The target is a DUF3908 family protein from Bacillus, possibly a single domain of it.

Target sequence: MEEFKNYFGMYNIFNETHFYYSKLESLFDEFIKENEIKLVYSKKPFDPENAEHYFFLESGELVVVKIEGEHNTIEFSDSKIVGKKLEYSGVRKASLTITFENGREIEFNSADCNEAHEVRYVELIKNMYKTV

Starting minibinder sequence: SRRLIALLRRALRRARDLGLEAPEDLVDDFEAKYGDRPPSPDLVQLGFLVDSFFYLVDKYEETGDEEYKDVAKRVFRKIVKAIIKMLRSQ

In silico complex, binder last:
């Protein structure tokens, strides 16, 4: 959780309380308790039509939040992780595939944000492999 | 947006240490237009670019790996382009 707030909580840079991420903050208040979150990962965090946020909970559960403009989807999964595969090359490329007991696979890729953040995402992905 | 201005000035200094240059007065012009403005999507995204740049420069200094330096240079160019674009808009 602190990593998510630090990475996307740069609203403190403006020395103001601000609402850029207020939608995610209200989701925390209503549906997800902050102290239950082990790790957060985001795909396309700056794309309001396609943003996806993955919350891995301390319980082992996964919450996926999709923000599609005014439409929001929250998906809860208690399926267990049964496999994980990390691939990486250099400092800019990494891919993590997590396989769940129910057969679902989710891929996390260093290109999930944009070109400017690829290196940061490699480190996020390596940390996810170690943590989940 | 005073904190972002301070971070931008620091970014220009660190970029100069890497051999990068930016148009003279770039941050002064940006400060004049945006220094007192409240957060906006463009300002927040610029802040994330600056944060990414610092992260990359730190990794380069820690490891000596030139790929971090190369990526940092590309991110810095994106920062400069974003500022110029914002200066041209209303």
């Amino acid at each position: 959780m602190e990593e998510f707030k630090n990475y996307f909580g740069m609203y403190n840079i403006f020395n103001e309380t601000h609402f850029y991420y207020s939608k995610l903050e209200s989701l925390f208040d209503e549906f997800i308790k902050e102290n239950e979150i082990k790790l957060v990962y985001s795909k396309k965090p700056f794309d309001p039509e396609n943003a996806e946020h993955y919350f891995f909970l301390e319980s082992g559960e996964l919450v996926v939040v999709k923000i599609e403009g005014e439409h929001n989807t929250i998906e809860f999964s208690d399926s267990k992780i049964v496999g994980k595969k990390l691939e990486y090359s250099g400092v800019r490329k990494a891919s993590l595939t997590i396989t769940f007991e129910n057969g679902r696979e989710i891929e996390f890729n260093s290109a999930d944000c944009n070109e400017a953040h690829e290196v940061r995402y490699v480190e996020l992905i390596k940390n996810m492999y170690k943590t989940v | 947006s005073r904190r972002l201005i301070a971070l931008l000035r620091r970014a220009l200094r660190r970029a100069r240490d890497l051999g990068l240059e930016a148009p003279e007065d770039l941050v002064d012009d940006f400060e004049a237009k945006y220094g007192d403005r409240p957060p906006s999507p463009d300002l927040v995204q610029l802040g994330f670019l600056v944060d990414s740049f610092f992260y990359l420069v730190d990794k380069y200094e820690e490891t000596g790996d030139e790929e971090y330096k190369d990526v940092a240079k590309r991110v810095f160019r994106k920062i400069v382009k974003a500022i110029i674009k914002m200066l041209r808009s209303q």

Every structure and outcome here comes from a prediction model, and no binding was measured.

## Mutant 1

Q: Each mutant is built from the best binder so far, the parent. What follows from changing binder glutamine 45 to glutamate, in helix 3, where it grazes target Tyr20 and Phe46?

A: Predicted binding is about the same, so the parent stays. Glu45 rests against target Phe46, and the added charge seems to be tolerated without finding a partner.

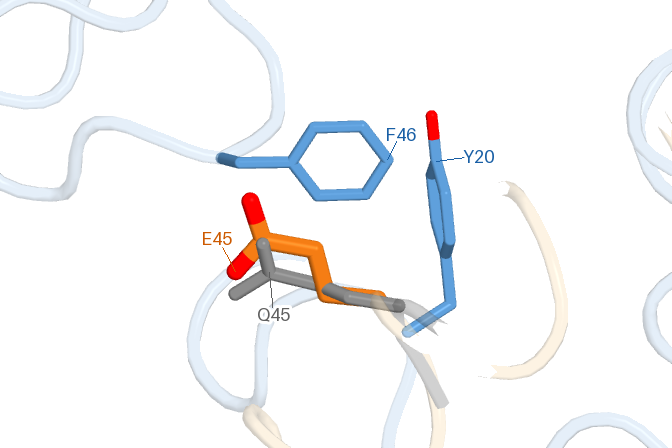
Glutamine 45 to glutamate near target Tyr20 and Phe46, with the old side chain gray, the new one orange and target residues blue. The close-ups each come from a single predicted structure, whose polar contacts are dashed; the discussion ignores those that don't recur across predictions.

## Mutant 2

Q: What about leucine 43 to isoleucine, aspartate 51 to glycine and tyrosine 68 to methionine? In helix 3, Leu43 touches target Phe14 and Asp51 forms a salt bridge with target Arg120. In helix 4, Tyr68 covers target Val91 and Val119.

A: Predicted binding is much weaker, and no reliable pose emerges. Glycine cannot make the salt bridge and tends to destabilize helices, but any of the replacements could be responsible.

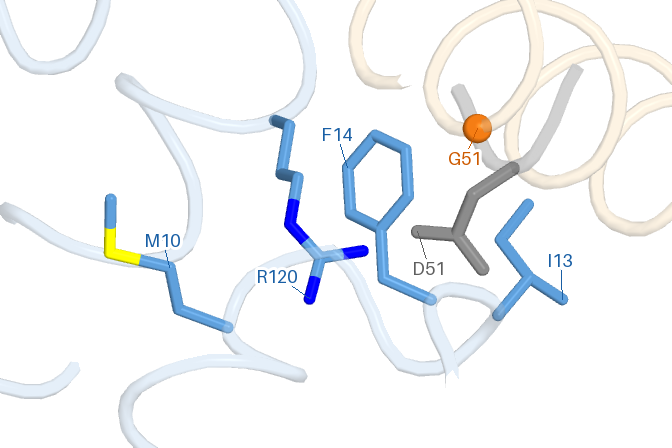
Aspartate 51 to glycine, with target Met10, Ile13, Phe14 and Arg120.

## Mutant 3

Q: Suppose we change proline 38 to arginine, aspartate 51 to glutamate and leucine 56 to methionine? Pro38, in a loop, has no lasting target contact. Asp51 pairs with target Arg120, and Leu56 in helix 3 meets target Val119.

A: The combination is predicted to impair binding greatly, and the binder's placement becomes uncertain. Glutamate keeps the negative charge, so that charge alone does not secure this interface.

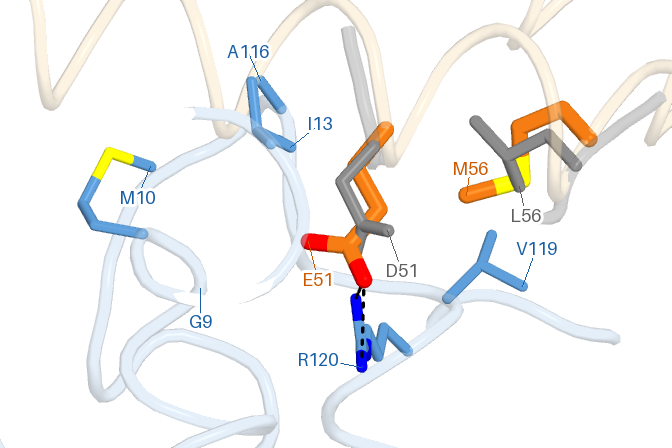
Aspartate 51 to glutamate and leucine 56 to methionine, near target Ile13, Val119 and Arg120.

## Mutant 4

Q: How do leucine 26 to alanine and phenylalanine 48 to serine fare? Leu26, in helix 2, makes no steady target contact. Phe48, in helix 3, nestles among target Tyr7, Phe8, Met10, Tyr21 and Phe46.

A: Predicted binding is essentially unchanged, and the parent stays. Ser48 touches target Phe46 and His117, hydrogen bonding to the latter through its backbone, and binder Ser52 also reaches His117. These contacts may offset the lost aromatic packing.

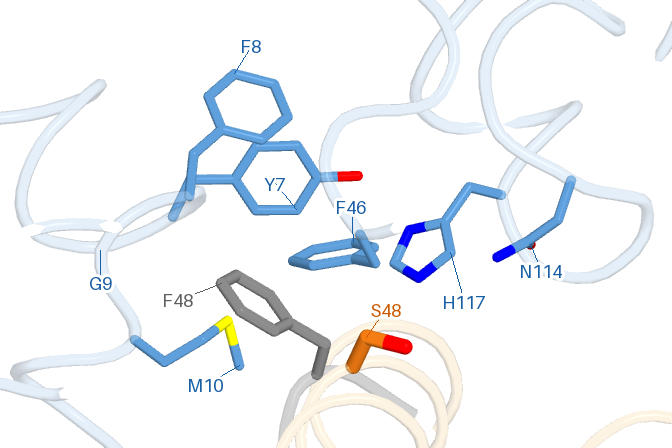
Phenylalanine 48 to serine, among target Tyr7, Phe8, Met10, Phe46 and His117.

## Mutant 5

Q: What if aspartate 51 to glycine accompanies tyrosine 68 to tryptophan? The old residues pair with target Arg120 and cover target Val91 and Val119, respectively.

A: Predicted binding is far weaker, with no dependable pose. Mutant 2 also changed both positions, so the effect of glycine cannot be separated from that of losing the tyrosine.

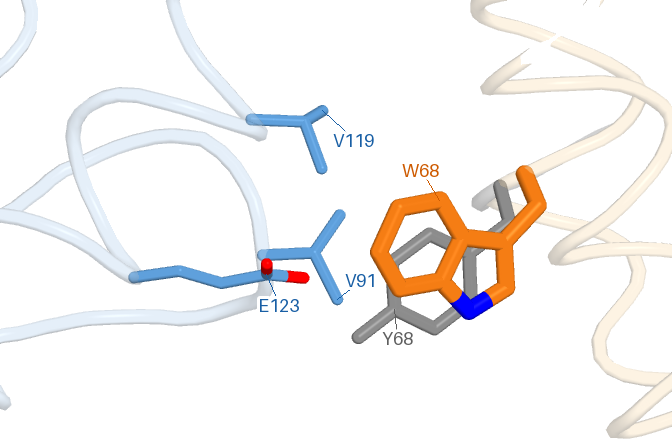
Tyrosine 68 to tryptophan, beside target Val91, Val119 and Glu123.

## Mutant 6

Q: What comes of leucine 7 to methionine with phenylalanine 48 to asparagine? Leu7, in helix 1, leans on target Ile13, while Phe48 sits by target Met10 and its aromatic neighbors.

A: This pair is predicted to impair binding, and the pose is unresolved. Serine was tolerated at 48, so losing the ring is an incomplete explanation. Asparagine's poor fit to helices or the change at 7 may matter.

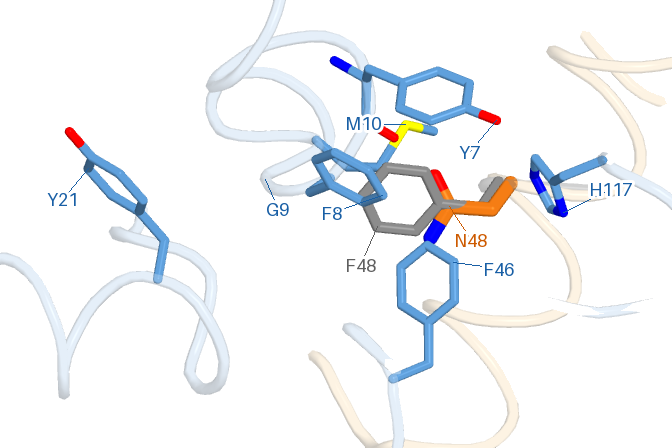
Phenylalanine 48 to asparagine, among target Tyr7, Phe8, Met10, Tyr21 and Phe46.

## Mutant 7

Q: And serine 1 to arginine, aspartate 65 to alanine and glutamate 67 to aspartate? Ser1, at the chain's tip, touches target Phe14, and loop residue Asp65 brushes target Val91. Glu67, in helix 4, contacts Val91 and pairs with target Arg92.

A: Predicted binding is weaker, without a trustworthy pose. Removing one acid and shortening another might make the binder less welcoming to target Arg92.

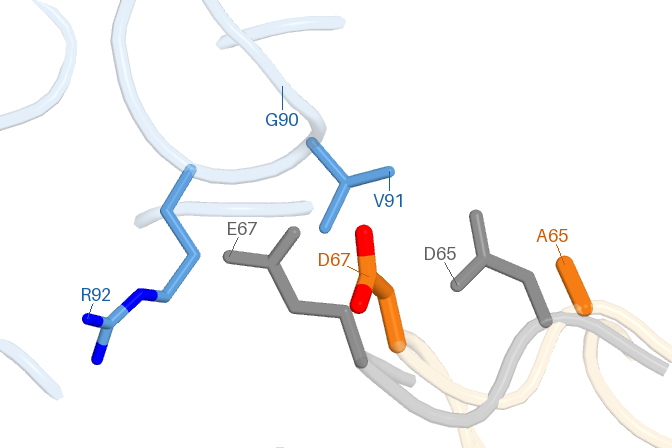
Glutamate 67 to aspartate and aspartate 65 to alanine, by target Gly90, Val91 and Arg92.

## Mutant 8

Q: Within helix 3, what do proline 41 to alanine, phenylalanine 48 to tyrosine and leucine 56 to arginine do? Pro41 skims target Tyr20, Phe48 lies among the target aromatics around Met10, and Leu56 meets target Val119.

A: They are predicted to impair binding severely, leaving the pose in doubt. A hydroxyl at 48 or a charge at 56 could be costly against these largely nonpolar surfaces.

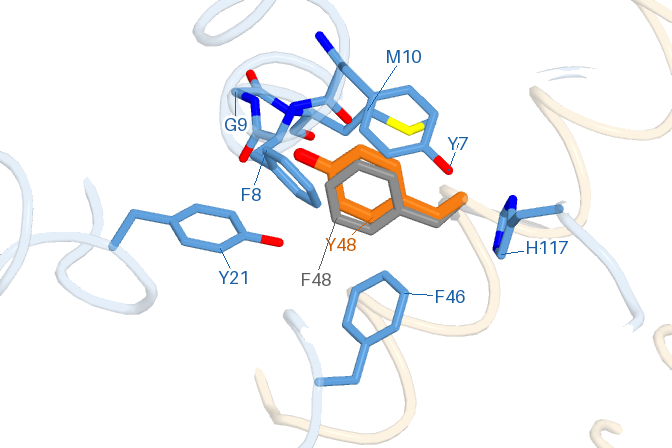
Phenylalanine 48 to tyrosine, laid onto the parent's pose, with target Tyr7, Phe8, Met10, Tyr21 and Phe46.

## Mutant 9

Q: What does serine 52 to glutamate do alone? Ser52, in helix 3, hydrogen bonds to the backbone of target Ala116.

A: Predicted binding holds steady, and the parent stays. Glu52 touches target His117 and makes a salt bridge and a hydrogen bond to target Arg120, the latter with its backbone. Binder Phe48 gains a backbone hydrogen bond to His117. The gains may only repay the lost bond and the cost of taking a charge out of water.

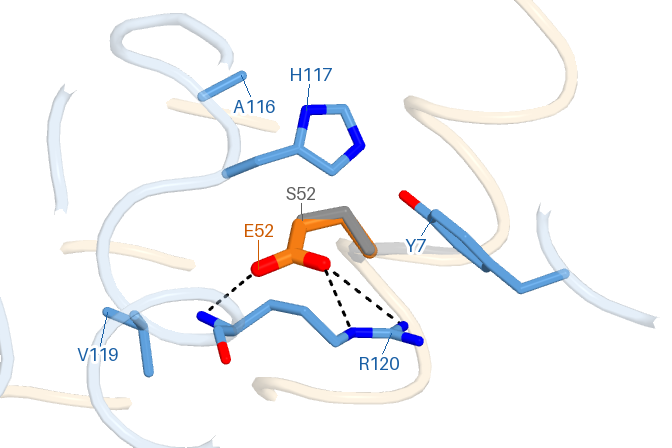
Serine 52 to glutamate, near target Ala116, His117 and Arg120.

## Mutant 10

Q: What happens with just aspartate 51 to methionine, at the salt bridge to target Arg120?

A: Predicted binding is weaker, and the model settles on no clear pose. With only one replacement, we can infer that this parent depends on Asp51, probably as its partner for target Arg120.

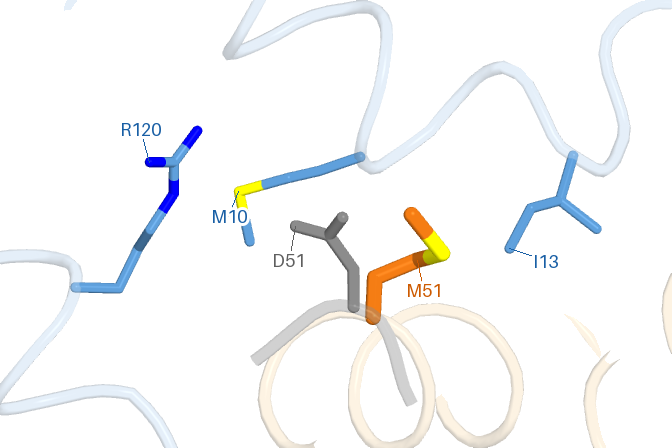
Aspartate 51 to methionine, with target Met10, Ile13 and Arg120.

## Mutant 11

Q: What if we combine glutamine 45 to glutamate, serine 52 to glutamate and leucine 56 to isoleucine? The old residues graze target Tyr20 and Phe46, bond to target Ala116 and touch target Val119, respectively.

A: Predicted binding is stronger, and all three replacements enter the new parent. Glu45 meets target Phe46, Glu52 engages target His117 and Arg120, and Ile56 keeps target Val119. Binder Lys59 gains a salt bridge to target Glu123 and binder Phe48 a backbone bond to His117, while binder Val75 leaves target Ala116. Neither glutamate helped alone, so the benefit may come from isoleucine or from the combination.

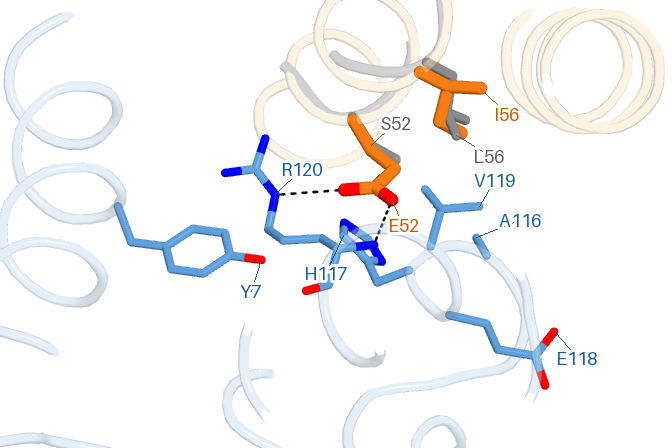
Serine 52 to glutamate and leucine 56 to isoleucine, facing target Ala116, His117, Val119 and Arg120.

## Mutant 12

Q: How about phenylalanine 48 to valine with tyrosine 55 to glutamine? Phe48 now touches target Met10 and Phe46 and bonds to target His117. Tyr55, also in helix 3, lies across target Val119 and Arg120.

A: The pair is predicted to impair binding. Val48 still touches the same residues, without the hydrogen bond, but Gln55 only brushes target Arg120, and binder Val44 loses target His18. Removing the broad tyrosine ring is a plausible cause, though it is not tested alone.

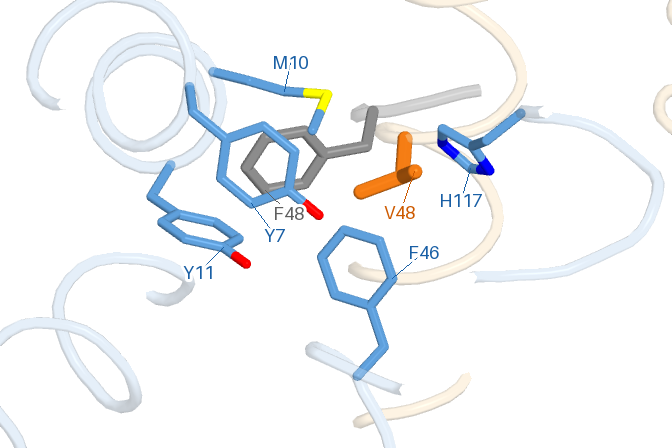
Phenylalanine 48 to valine, near target Met10, Phe46 and His117.

## Mutant 13

Q: What is the effect of serine 1 to methionine and proline 39 to leucine? Both old residues touch target Phe14, and Pro39, in the loop before helix 3, also meets target Glu16.

A: Predicted binding hardly shifts, so neither is kept. Met1 has no steady contact, while Leu39 keeps the proline's partners, suggesting that this edge accepts either nonpolar side chain.

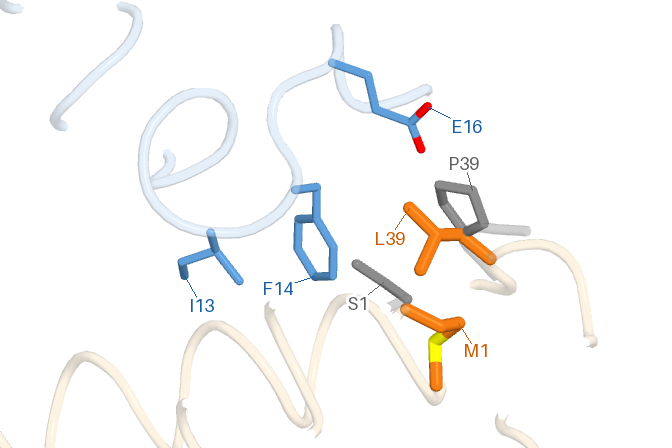
Proline 39 to leucine and serine 1 to methionine, by target Ile13, Phe14 and Glu16.

## Mutant 14

Q: What of leucine 49 to aspartate? Leu49, in helix 3, only skims target Ala116 and His117.

A: This replacement is predicted to improve binding, and it joins the parent. Asp49 hydrogen bonds to target Asn114 and His117 and sits against Ala116. Binder Glu45 also bonds to Asn114, and binder Val75 regains Ala116. Binder Arg74 pairs with target Glu118, while binder Lys78 loses its bridge to target Glu115. A short hydrogen bond acceptor probably suits this polar spot better than a loosely fitting leucine.

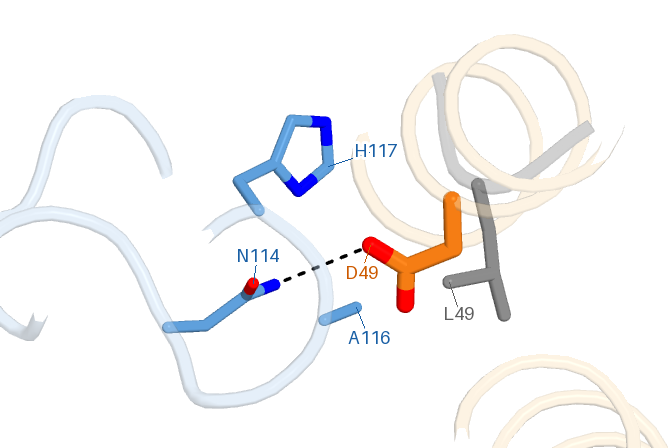
Leucine 49 to aspartate, with target Asn114, Ala116 and His117.

## Mutant 15

Q: Where do leucine 4 to isoleucine, aspartate 51 to glutamate and isoleucine 56 to leucine lead? Leu4, in helix 1, touches target Ile13, Asp51 pairs with target Arg120, and Ile56 meets target Val119.

A: Predicted binding is comparable, and the parent stays. Ile4 shifts to target Phe14, Leu56 keeps Val119, and Glu51 merely grazes target Met10. The bridge from 51 now seems dispensable, perhaps because binder Glu52 also serves target Arg120.

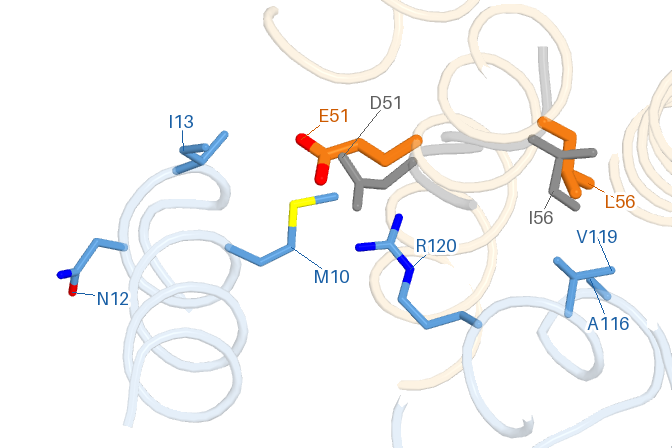
Aspartate 51 to glutamate and isoleucine 56 to leucine, near target Met10, Val119 and Arg120.

## Mutant 16

Q: What results from proline 41 to leucine with aspartate 51 to methionine? Pro41 now rests on target Phe19 and Tyr20, and Asp51 bridges to target Arg120.

A: Predicted binding is stronger, and both replacements pass into the parent. Leu41 lies against target His18 and Pro48, and Met51 against target Ile13. Binder Leu43 gains target Phe14, although binder Phe48 and Glu52 each lose a hydrogen bond. Methionine 51 hurt in mutant 10, but with Glu52 pairing with Arg120, it may be free to make nonpolar contact. Leucine's share of the benefit is unknown.

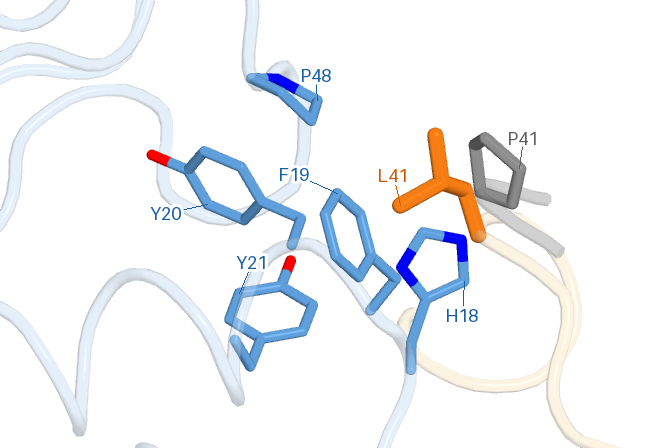
Proline 41 to leucine, among target His18, Phe19, Tyr20 and Pro48.

## Mutant 17

Q: How do serine 1 to asparagine, leucine 43 to alanine and glutamate 45 to aspartate fare? Ser1 grazes target Phe14 and Leu43 packs against it, while Glu45 touches target Phe46 and bonds to target Asn114.

A: Predicted binding is much weaker, and the parent stays. Asn1 and Ala43 only brush Phe14, and Asp45 bonds to target Tyr20 instead. Binder Leu4 loses target Ile13, and binder Leu41 loses target His18 and Pro48. The shorter side chains at 43 and 45 probably loosen this whole region.

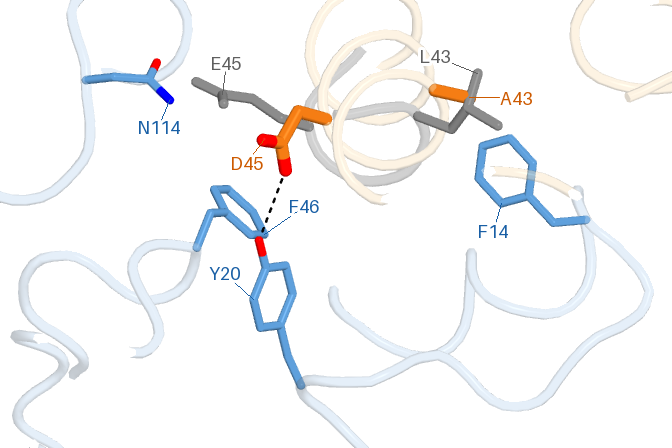
Glutamate 45 to aspartate and leucine 43 to alanine, with target Phe14, Tyr20, Phe46 and Asn114.

## What this target wants

The best design is mutant 16, which carries Leu41, Glu45, Asp49, Met51, Glu52 and Ile56. Its modelled interface is confident, and predicted binding is far stronger than at the start.

Final sequence: SRRLIALLRRALRRARDLGLEAPEDLVDDFEAKYGDRPPSLDLVELGFDVMEFFYIVDKYEETGDEEYKDVAKRVFRKIVKAIIKMLRSQ

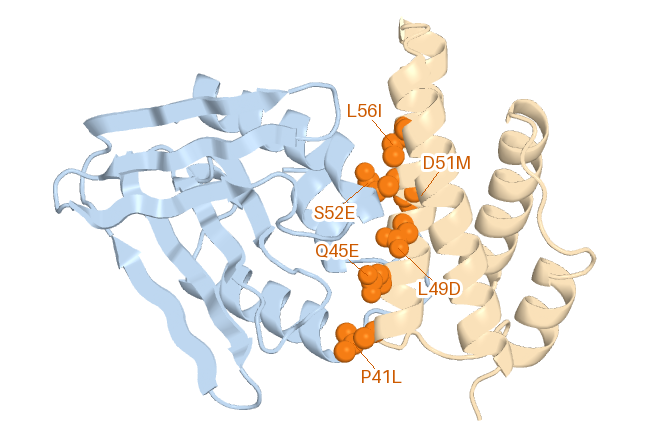
The final complex, with the target pale blue, the binder pale orange and side chains that differ from the start as orange spheres.

The predictions favor a binder whose helix 3 combines nonpolar packing with well-placed acids. Binder Leu4, Leu7, Leu43, Phe48 and Met51 cover target Ile13 and Phe14, while Leu41 and Val44 reach target Pro48 and Phe46, respectively. Binder Tyr55, Ile56, Tyr68 and Val71 surround target Val119.

On the polar side, they favor aspartate at binder position 49 for target Asn114 and His117, the clearest single gain. Glutamate at 45 also serves Asn114, and glutamate at 52 pairs with target Arg120.

They argue against leaving target Arg120 without an acidic partner, so methionine at 51 is supported only alongside the other replacements. With less certainty, since these changes came in groups, they disfavor glycine at 51, arginine at 56, shorter side chains at 43, 45 and 67, and giving up the tyrosines at 55 and 68.